# Interface changes in a minibinder against the Enterococcus arginine repressor

The starting design was a 66-residue minibinder that laid two helices against the Enterococcus arginine repressor. All structures and outcomes described here were computed, not measured.

Target sequence, possibly a single domain: MRKAQRHQVIKDLIHQESIHTQEELLGRLKELGVDATQATISRDIRDLKIVKTPDLNGENRFVLFQEMTVPSEEKQAASLNQLIQEHVTKVDTAQFLTILHTLPNNAQLLAAALDEYTLEQKVATLAGFDTIVIITKSVEDAEELAEFFLSRL

Starting binder sequence: SVEADLEEFLRDVRYYGASFADVAAEFAENSEGPEDAAEEVAFYGELFLEFLGYLLRSFLRRVRAQ

Co-folded model of the target and the binder:
């Protein structure tokens, strides 16, 4: 497998899953058909600037260093209001969609954190680089959810 | 308040410092020798210093906004 392809698989894995150790990452890569040595994966982690940050449970998980631009303190991660204030820059609606604009490179991290909360209006969430789209069941639900975020900015 | 922002900054330094130390220790433990272990520690040490600069600038920005 080419280095660039292996790097993309690693980035996708740490975005999608809470991976805590180099050994765990190797095991997941093997399951996906990526056959690499520990030395190779160590080098990849350095090349990609992969570090660890504490998750909401206090366990360190692999993330890209560039995604650690959020100044929030993770010990207060149960505080939804703080997450909104620190990451969300603008809120919009489009029919049954609630749209959250985020700080650069923070959309996927914020979306993962928001999934820890129950948002009754939410059907599904899509995250890009700096934008989160929340799909709701109705225009009213989208507007209600947008007001929820706006009131907490 | 400046005092509350300073306390948050200090907590962030300790919290993320522990995370950087954990990854450095893991990679040093799995290294192929003392030279590789030193390189892992130096690499993550340098990244932590870069992140510390980010935290400091963020703190100063909050203080100036008050």
């Amino acid at each position: 497998m080419r280095k660039a392809q292996r790097h993309q698989v690693i980035k996708d894995l740490i975005h999608q899953e809470s991976i805590h150790t180099q050994e765990e990452l190797l095991g997941r890569l093997k399951e996906l058909g990526v056959d690499a040595t520990q030395a190779t994966i160590s080098r990849d982690i350095r090349d990609l600037k992969i570090v660890k940050t504490p998750d909401l449970n206090g366990e360190n998980r692999f993330v890209l260093f560039q995604e650690m631009t959020v100044p929030s303190e993770e010990k207060q991660a149960a505080s939804l209001n703080q997450l909104i204030q620190e990451h969300v820059t603008k809120v919009d609606t489009a029919q049954f969609l609630t749209i959250l604009h985020t700080l650069p490179n923070n959309a996927q991290l914020l979306a993962a954190a928001l999934d820890e909360y129950t948002l009754e209006q939410k059907v599904a969430t899509l995250a890009g680089f700096d934008t989160i789209v929340i799909i709701t069941k109705s225009v009213e639900d989208a507007e209600e959810l947008a007001e929820f975020f706006l009131s907490r900015l | 308040s400046v005092e509350a922002d300073l306390e948050e900054f200090l907590r962030d330094v300790r919290y993320y410092g522990a995370s950087f130390a954990d990854v450095a220790a893991e990679f040093a433990e799995n290294s192929e020798g003392p030279e590789d272990a030193a390189e892992e520690v130096a690499f993550y040490g340098e990244l932590f210093l870069e992140f510390l600069g980010y935290l400091l600038r963020s703190f100063l920005r909050r203080v100036r906004a008050q």

Binder Phe20 on helix 1 and Leu47 and Phe51 on helix 2 covered a hydrophobic patch formed by target Val51, Phe65 and Met68. Binder Asp22 and Glu26 formed salt bridges with target Lys52, as did binder Glu39 and Glu40 with target Arg46. Each design below changed the best binder so far, the incumbent, and was compared with it.

## 1. F20I

Binder Phe20 rested against target Val51, Phe65 and Met68. The F20I form was predicted to grip the target less tightly. It could not be placed reliably, perhaps because a shorter, branched side chain cannot span the patch as the phenyl ring did.

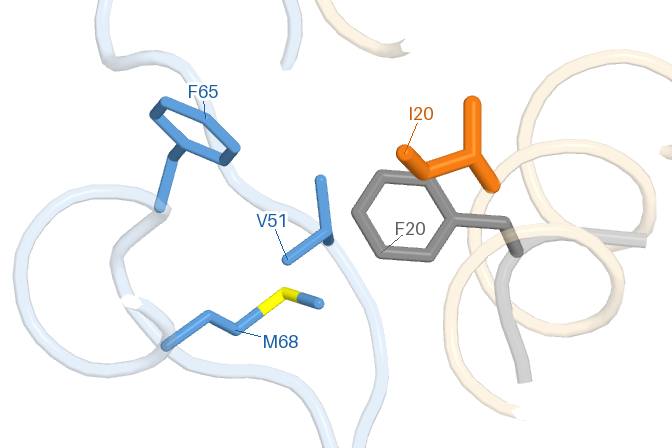
F20I beside target Val51, Phe65 and Met68, with the old side chain gray, the new one orange and target residues blue. Each close-up shows one of several predicted models, with close polar atoms joined by dashes; only those that persist from model to model count as bonds in the text.

## 2. L47I

Binder Leu47 leaned on target Phe65. Predicted affinity fell with L47I. No dependable binding arrangement emerged, but branching nearer the backbone may have suited the helix or its packing less well.

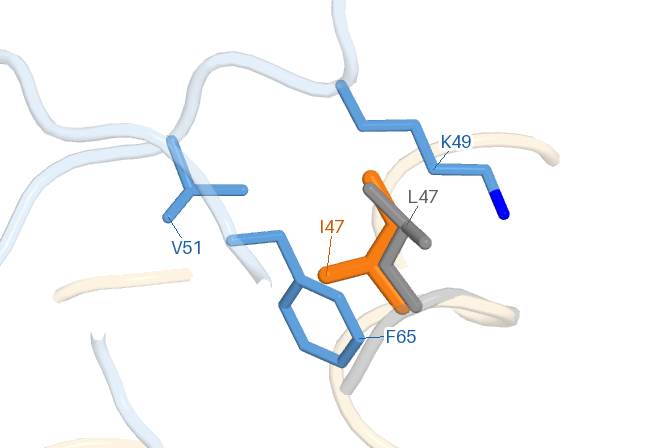
L47I overlaid on the incumbent's pose, with target Lys49, Val51 and Phe65.

## 3. S19A

Binder Ser19, on helix 1, hydrogen-bonded to target Asn60. There was reason to expect stronger binding with S19A, and the change was kept. Ala19 nestled against target Lys52 and Thr53, and binder Asp22 gained packing against that lysine. A small, helix-favoring side chain probably fitted well here.

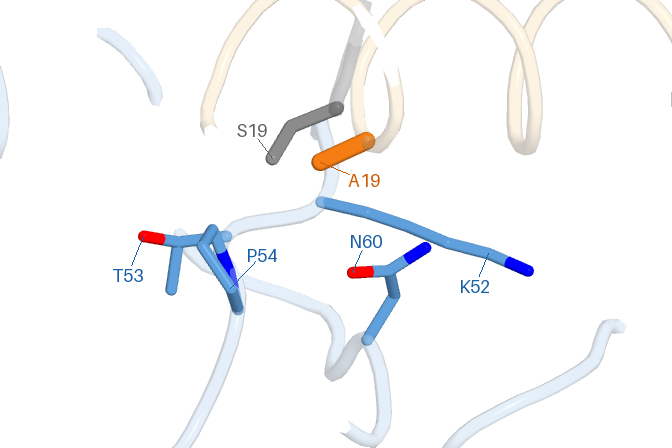
S19A with target Lys52, Thr53, Pro54 and Asn60.

## 4. F20H

Binder Phe20 still covered target Val51, Phe65 and Met68. With F20H, the binder was expected to bind less tightly. His20 made no lasting target contact. Together with F20I, this suggested that the site needs both bulk and hydrophobicity.

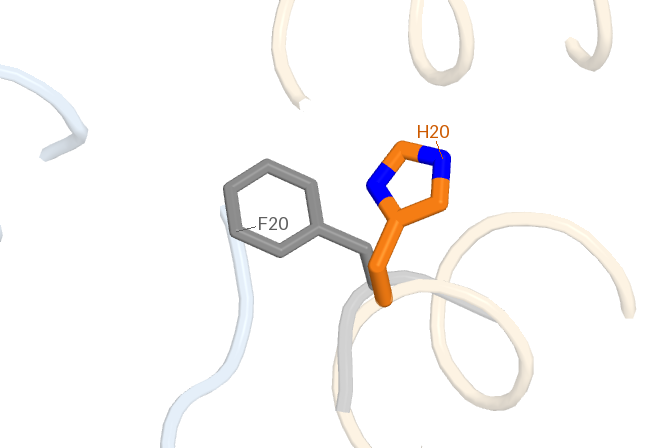
F20H with the incumbent overlaid on the new pose and no target residue near enough to draw.

## 5. V23W and E26T

On helix 1, binder Val23 touched target Lys52, while Glu26 paired with that lysine, contacted target Thr21 and Gln22, and hydrogen-bonded to the latter's backbone. Predicted binding moved sharply downward with V23W and E26T. The binder's placement became uncertain; crowding by tryptophan or loss of the acid could have been responsible.

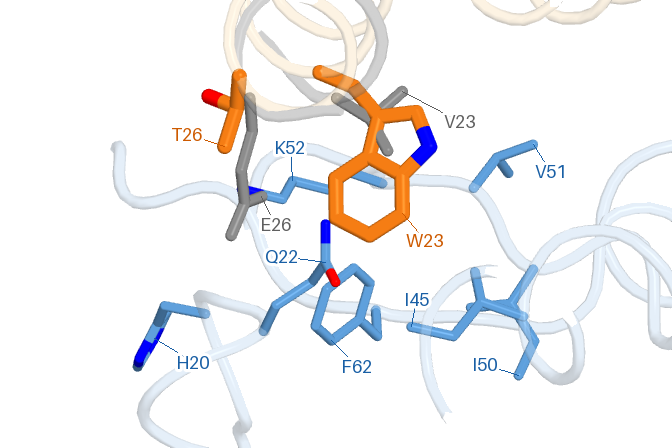
V23W and E26T overlaid on the incumbent's pose, with target residues including Gln22, Val51 and Lys52.

## 6. D22T

Binder Asp22 formed a salt bridge with target Lys52 and a hydrogen bond with target Asn60. The D22T form was predicted to grip far less tightly. It had no trustworthy pose, plausibly because neutral threonine cannot replace a carboxylate serving both partners.

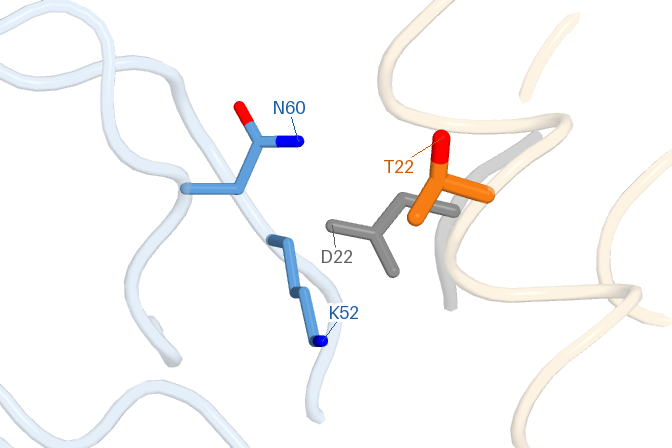
D22T overlaid on the incumbent's pose, with target Lys52 and Asn60.

## 7. Y15R

Binder Tyr15, on helix 1, only grazed target Pro54 in the incumbent. Predicted affinity rose with Y15R, which was carried forward. Arg15 packed against the proline, probably through its long aliphatic stem. Some contacts elsewhere lapsed, so this explains the gain only partly.

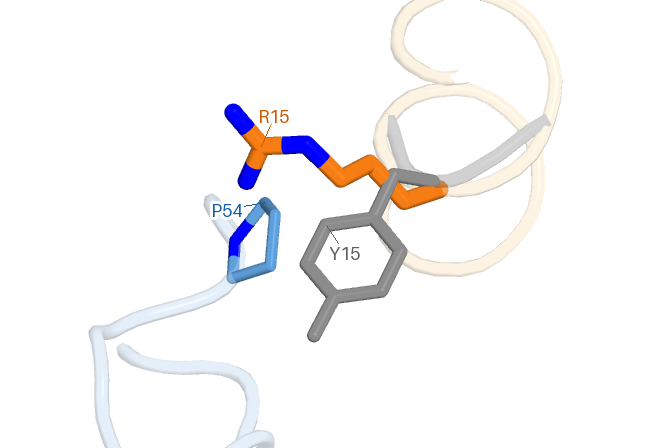
Y15R beside target Pro54, with the incumbent overlaid on the new pose.

## 8. F27L

Binder Phe27, on helix 1, contacted target Gln22, Ser42, Ile45 and Phe62. There was reason to expect F27L to strengthen binding, and it joined the incumbent. Leu27 retained only target Ile45, but binder Val23 reached target Val51, binder Glu26 regained packing against target Gln22, and binder Tyr44 recovered its hydrogen bond to the target Ile50 backbone. The smaller residue may have let its neighbors settle closer.

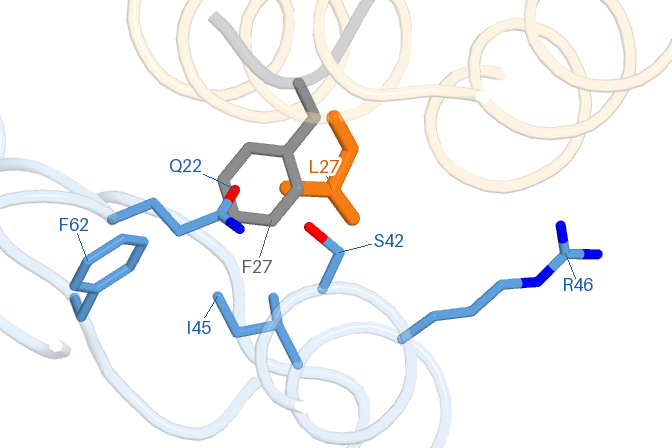
F27L with target Gln22, Ser42, Ile45, Arg46 and Phe62.

## 9. A19M and L47S

Binder Ala19 sat against target Lys52, Thr53 and Asn60, and binder Leu47 against target Phe65. With A19M and L47S, the binder was expected to bind far less tightly. Met19 reached target Val51 and Met68, Ser47 had no stable partner, and the binder shifted, pulling its Arg15 and Tyr16 off target Pro54. Either added bulk or lost hydrophobic packing could have displaced it.

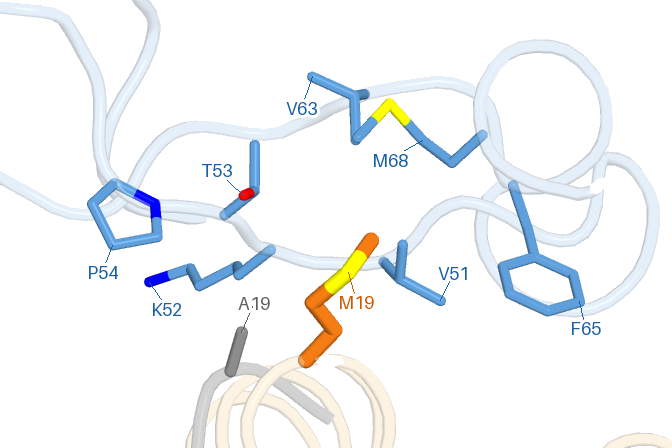
A19M with target residues including Val51, Lys52, Thr53 and Met68.

## 10. F51M

Binder Phe51 lay against target Phe65 and Met68. The computed direction of binding for F51M was downward. Met51 kept the same partners, so contacts alone did not explain the decline; a rigid ring may fit better than a flexible chain.

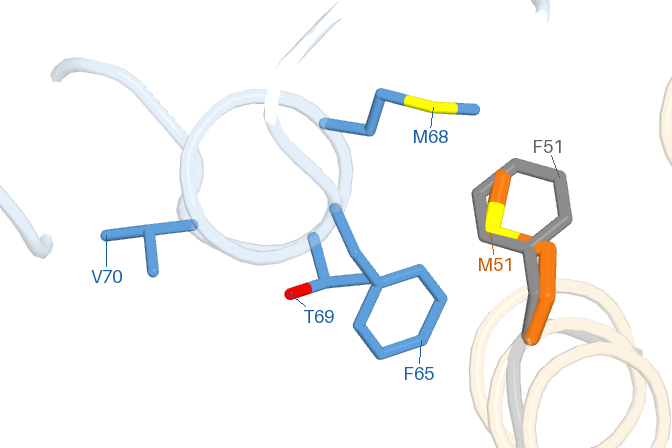
F51M with target Phe65, Met68, Thr69 and Val70.

## 11. F51Y

Binder Phe51, bordering target Phe65 and Met68, was next changed to tyrosine. The F51Y form was predicted to grip about as tightly, and the incumbent stayed. Tyr51 kept both partners and added target Thr69, suggesting that the hydroxyl was tolerated but contributed little.

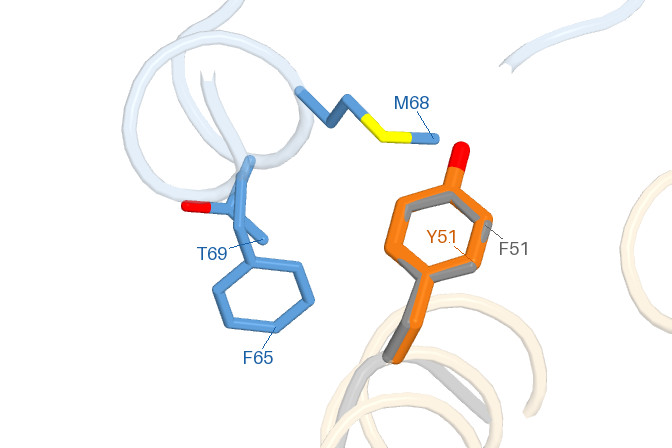
F51Y beside target Phe65, Met68 and Thr69, with the incumbent overlaid on the new pose.

## 12. E40I and F43S

On helix 2, binder Glu40 formed a salt bridge with target Arg46, and binder Phe43 packed against the same arginine. Predicted affinity went up with E40I and F43S, and both were kept. Ile40 now packed against the arginine, binder Asp36 supplied a salt bridge to it, and Ser43 made no persistent contact. Binder Tyr44 also gained a hydrogen bond to the target Ile45 backbone. Rearranged charge and packing probably helped, though neither change was tested alone.

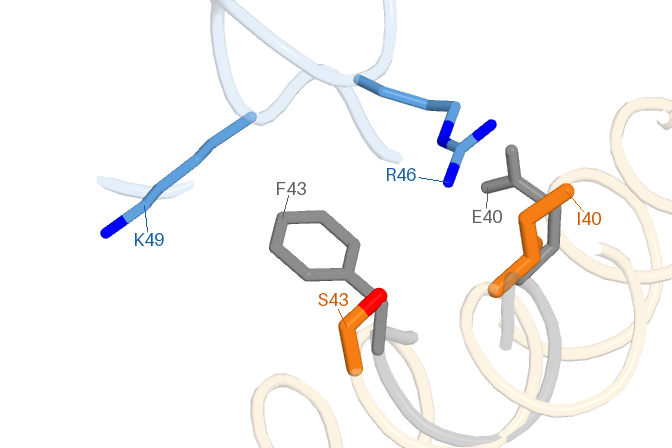
E40I and F43S with target Arg46 and Lys49.

## 13. F51Y

In the new incumbent, binder Phe51 still touched target Phe65 and Met68. There was reason to expect neither stronger nor weaker binding with F51Y, and it was not retained. Tyr51 again added target Thr69, while binder Tyr44 lost its bond to target Ile45. The rings appeared largely interchangeable.

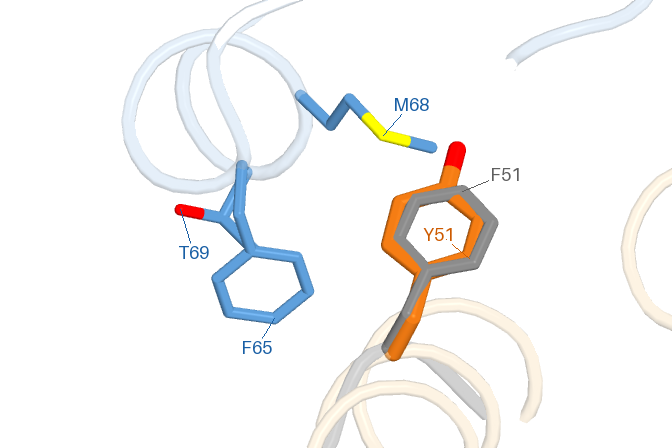
F51Y near target Phe65, Met68 and Thr69, with the incumbent overlaid on the new pose.

## 14. F51Y and Y54R

Binder Phe51 contacted target Phe65 and Met68, while Tyr54, further along helix 2, merely brushed target Met68, Thr69 and Pro71. With F51Y and Y54R, the binder was expected to bind more tightly, and it became the incumbent. Tyr51 hydrogen-bonded to the target Thr69 backbone, and Arg54 bonded to the target Met68 backbone while resting on target Phe65. Elsewhere, binder Glu32 gained a salt bridge with target Arg43. Since F51Y alone was neutral, Arg54 likely drove the gain, possibly in cooperation with Tyr51.

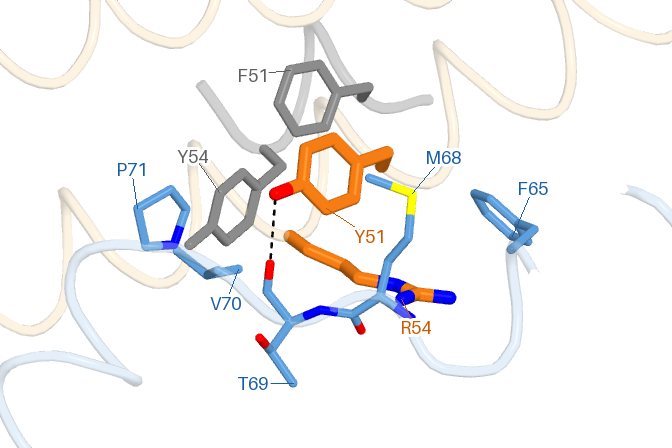
F51Y and Y54R with target Phe65, Met68, Thr69, Val70 and Pro71.

## 15. A19Q and E26T

Binder Ala19 touched target Lys52, Thr53 and Asn60, and binder Glu26 engaged target Thr21, Gln22 and Lys52. Modelled binding moved downward with A19Q and E26T. Gln19 hydrogen-bonded to target Asn60 while binder Asp22 lost that bond, and Thr26 only skimmed target Gln22. Competition for the asparagine or the missing salt bridge could account for the decline.

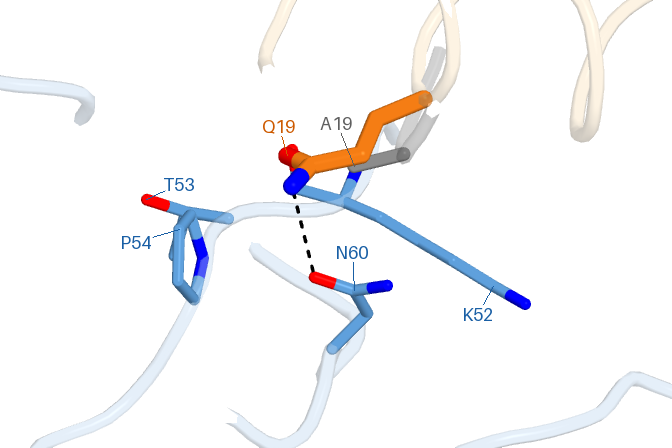
A19Q with target Lys52, Thr53, Pro54 and Asn60.

## 16. Y16M

Binder Tyr16, on helix 1, spanned target Pro54, Met68 and Pro71. The Y16M form was predicted to grip less tightly. Met16 touched only target Thr53 and Pro54, suggesting that the ring had usefully linked this strand to the segment around target Met68.

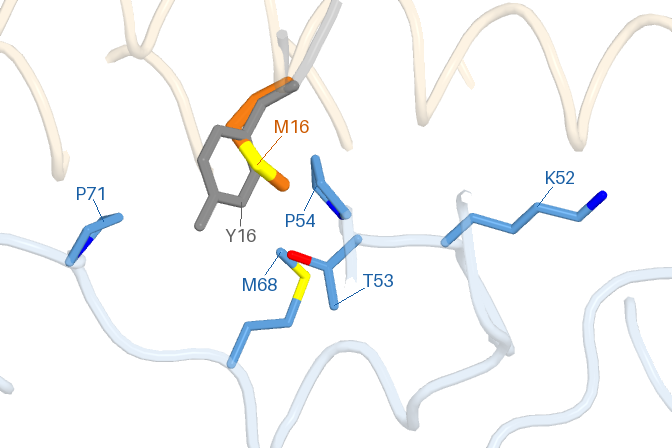
Y16M with target Lys52, Thr53, Pro54, Met68 and Pro71.

## 17. L27H and D36E

Binder Leu27 contacted target Ser42, Ile45 and Arg46, and binder Asp36 paired with that arginine. Predicted affinity dropped with L27H and D36E. His27 kept those partners and hydrogen-bonded to target Gln22, and Glu36 preserved the salt bridge. However, binder Glu32 and Tyr44 lost their bonds to target Arg43 and Ile45, respectively. These indirect losses may explain the result, but neither change could be singled out.

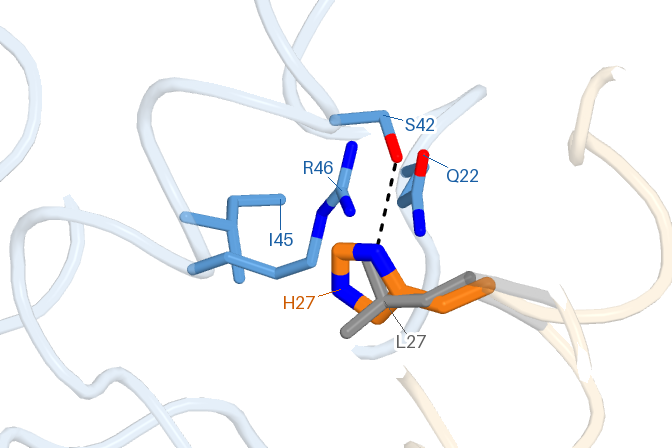
L27H with target Gln22, Ser42, Ile45 and Arg46.

## The final design and the target's preferences

Design 14 was the overall best, with far better predicted binding than the start. It carried Y15R, S19A, F27L, E40I, F43S, F51Y and Y54R.

Final binder sequence: SVEADLEEFLRDVRRYGAAFADVAAELAENSEGPEDAAEIVASYGELFLEYLGRLLRSFLRRVRAQ

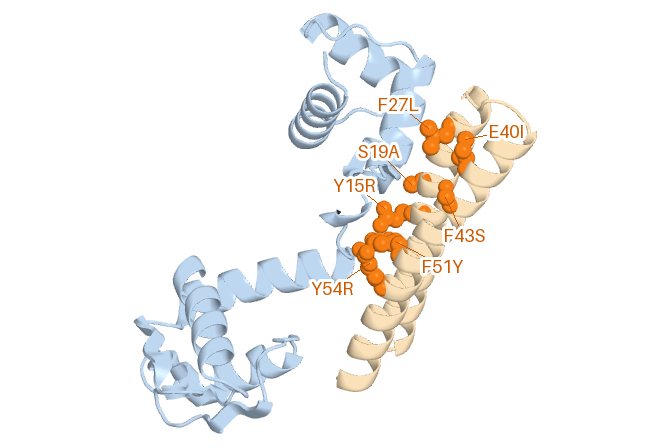
The final complex, with the target pale blue, the binder pale orange and side chains that differ from the start as orange spheres.

The predictions favored hydrophobic cover around target Phe65 and Met68, supplied by binder Tyr16, Phe20, Leu47 and an aromatic ring at position 51. They also favored acids facing the target's basic residues: binder Asp22 most clearly, and probably Glu26, at target Lys52, and binder Asp36 alongside nonpolar Ile40 at target Arg46. Elsewhere on the binder, they preferred alanine at 19, leucine at 27 and arginine at 15 and 54, with Tyr44, Tyr51 and Arg54 bonding to the target backbone.

The predictions argued against removing the charge at binder position 22, placing isoleucine at 20 or 47 or histidine at 20, and trading the rings at 16 or 51 for methionine. Bulk at 19 or 23, threonine at 26 and polar residues at 27 or 47 also looked unfavorable, although that evidence came only from paired changes.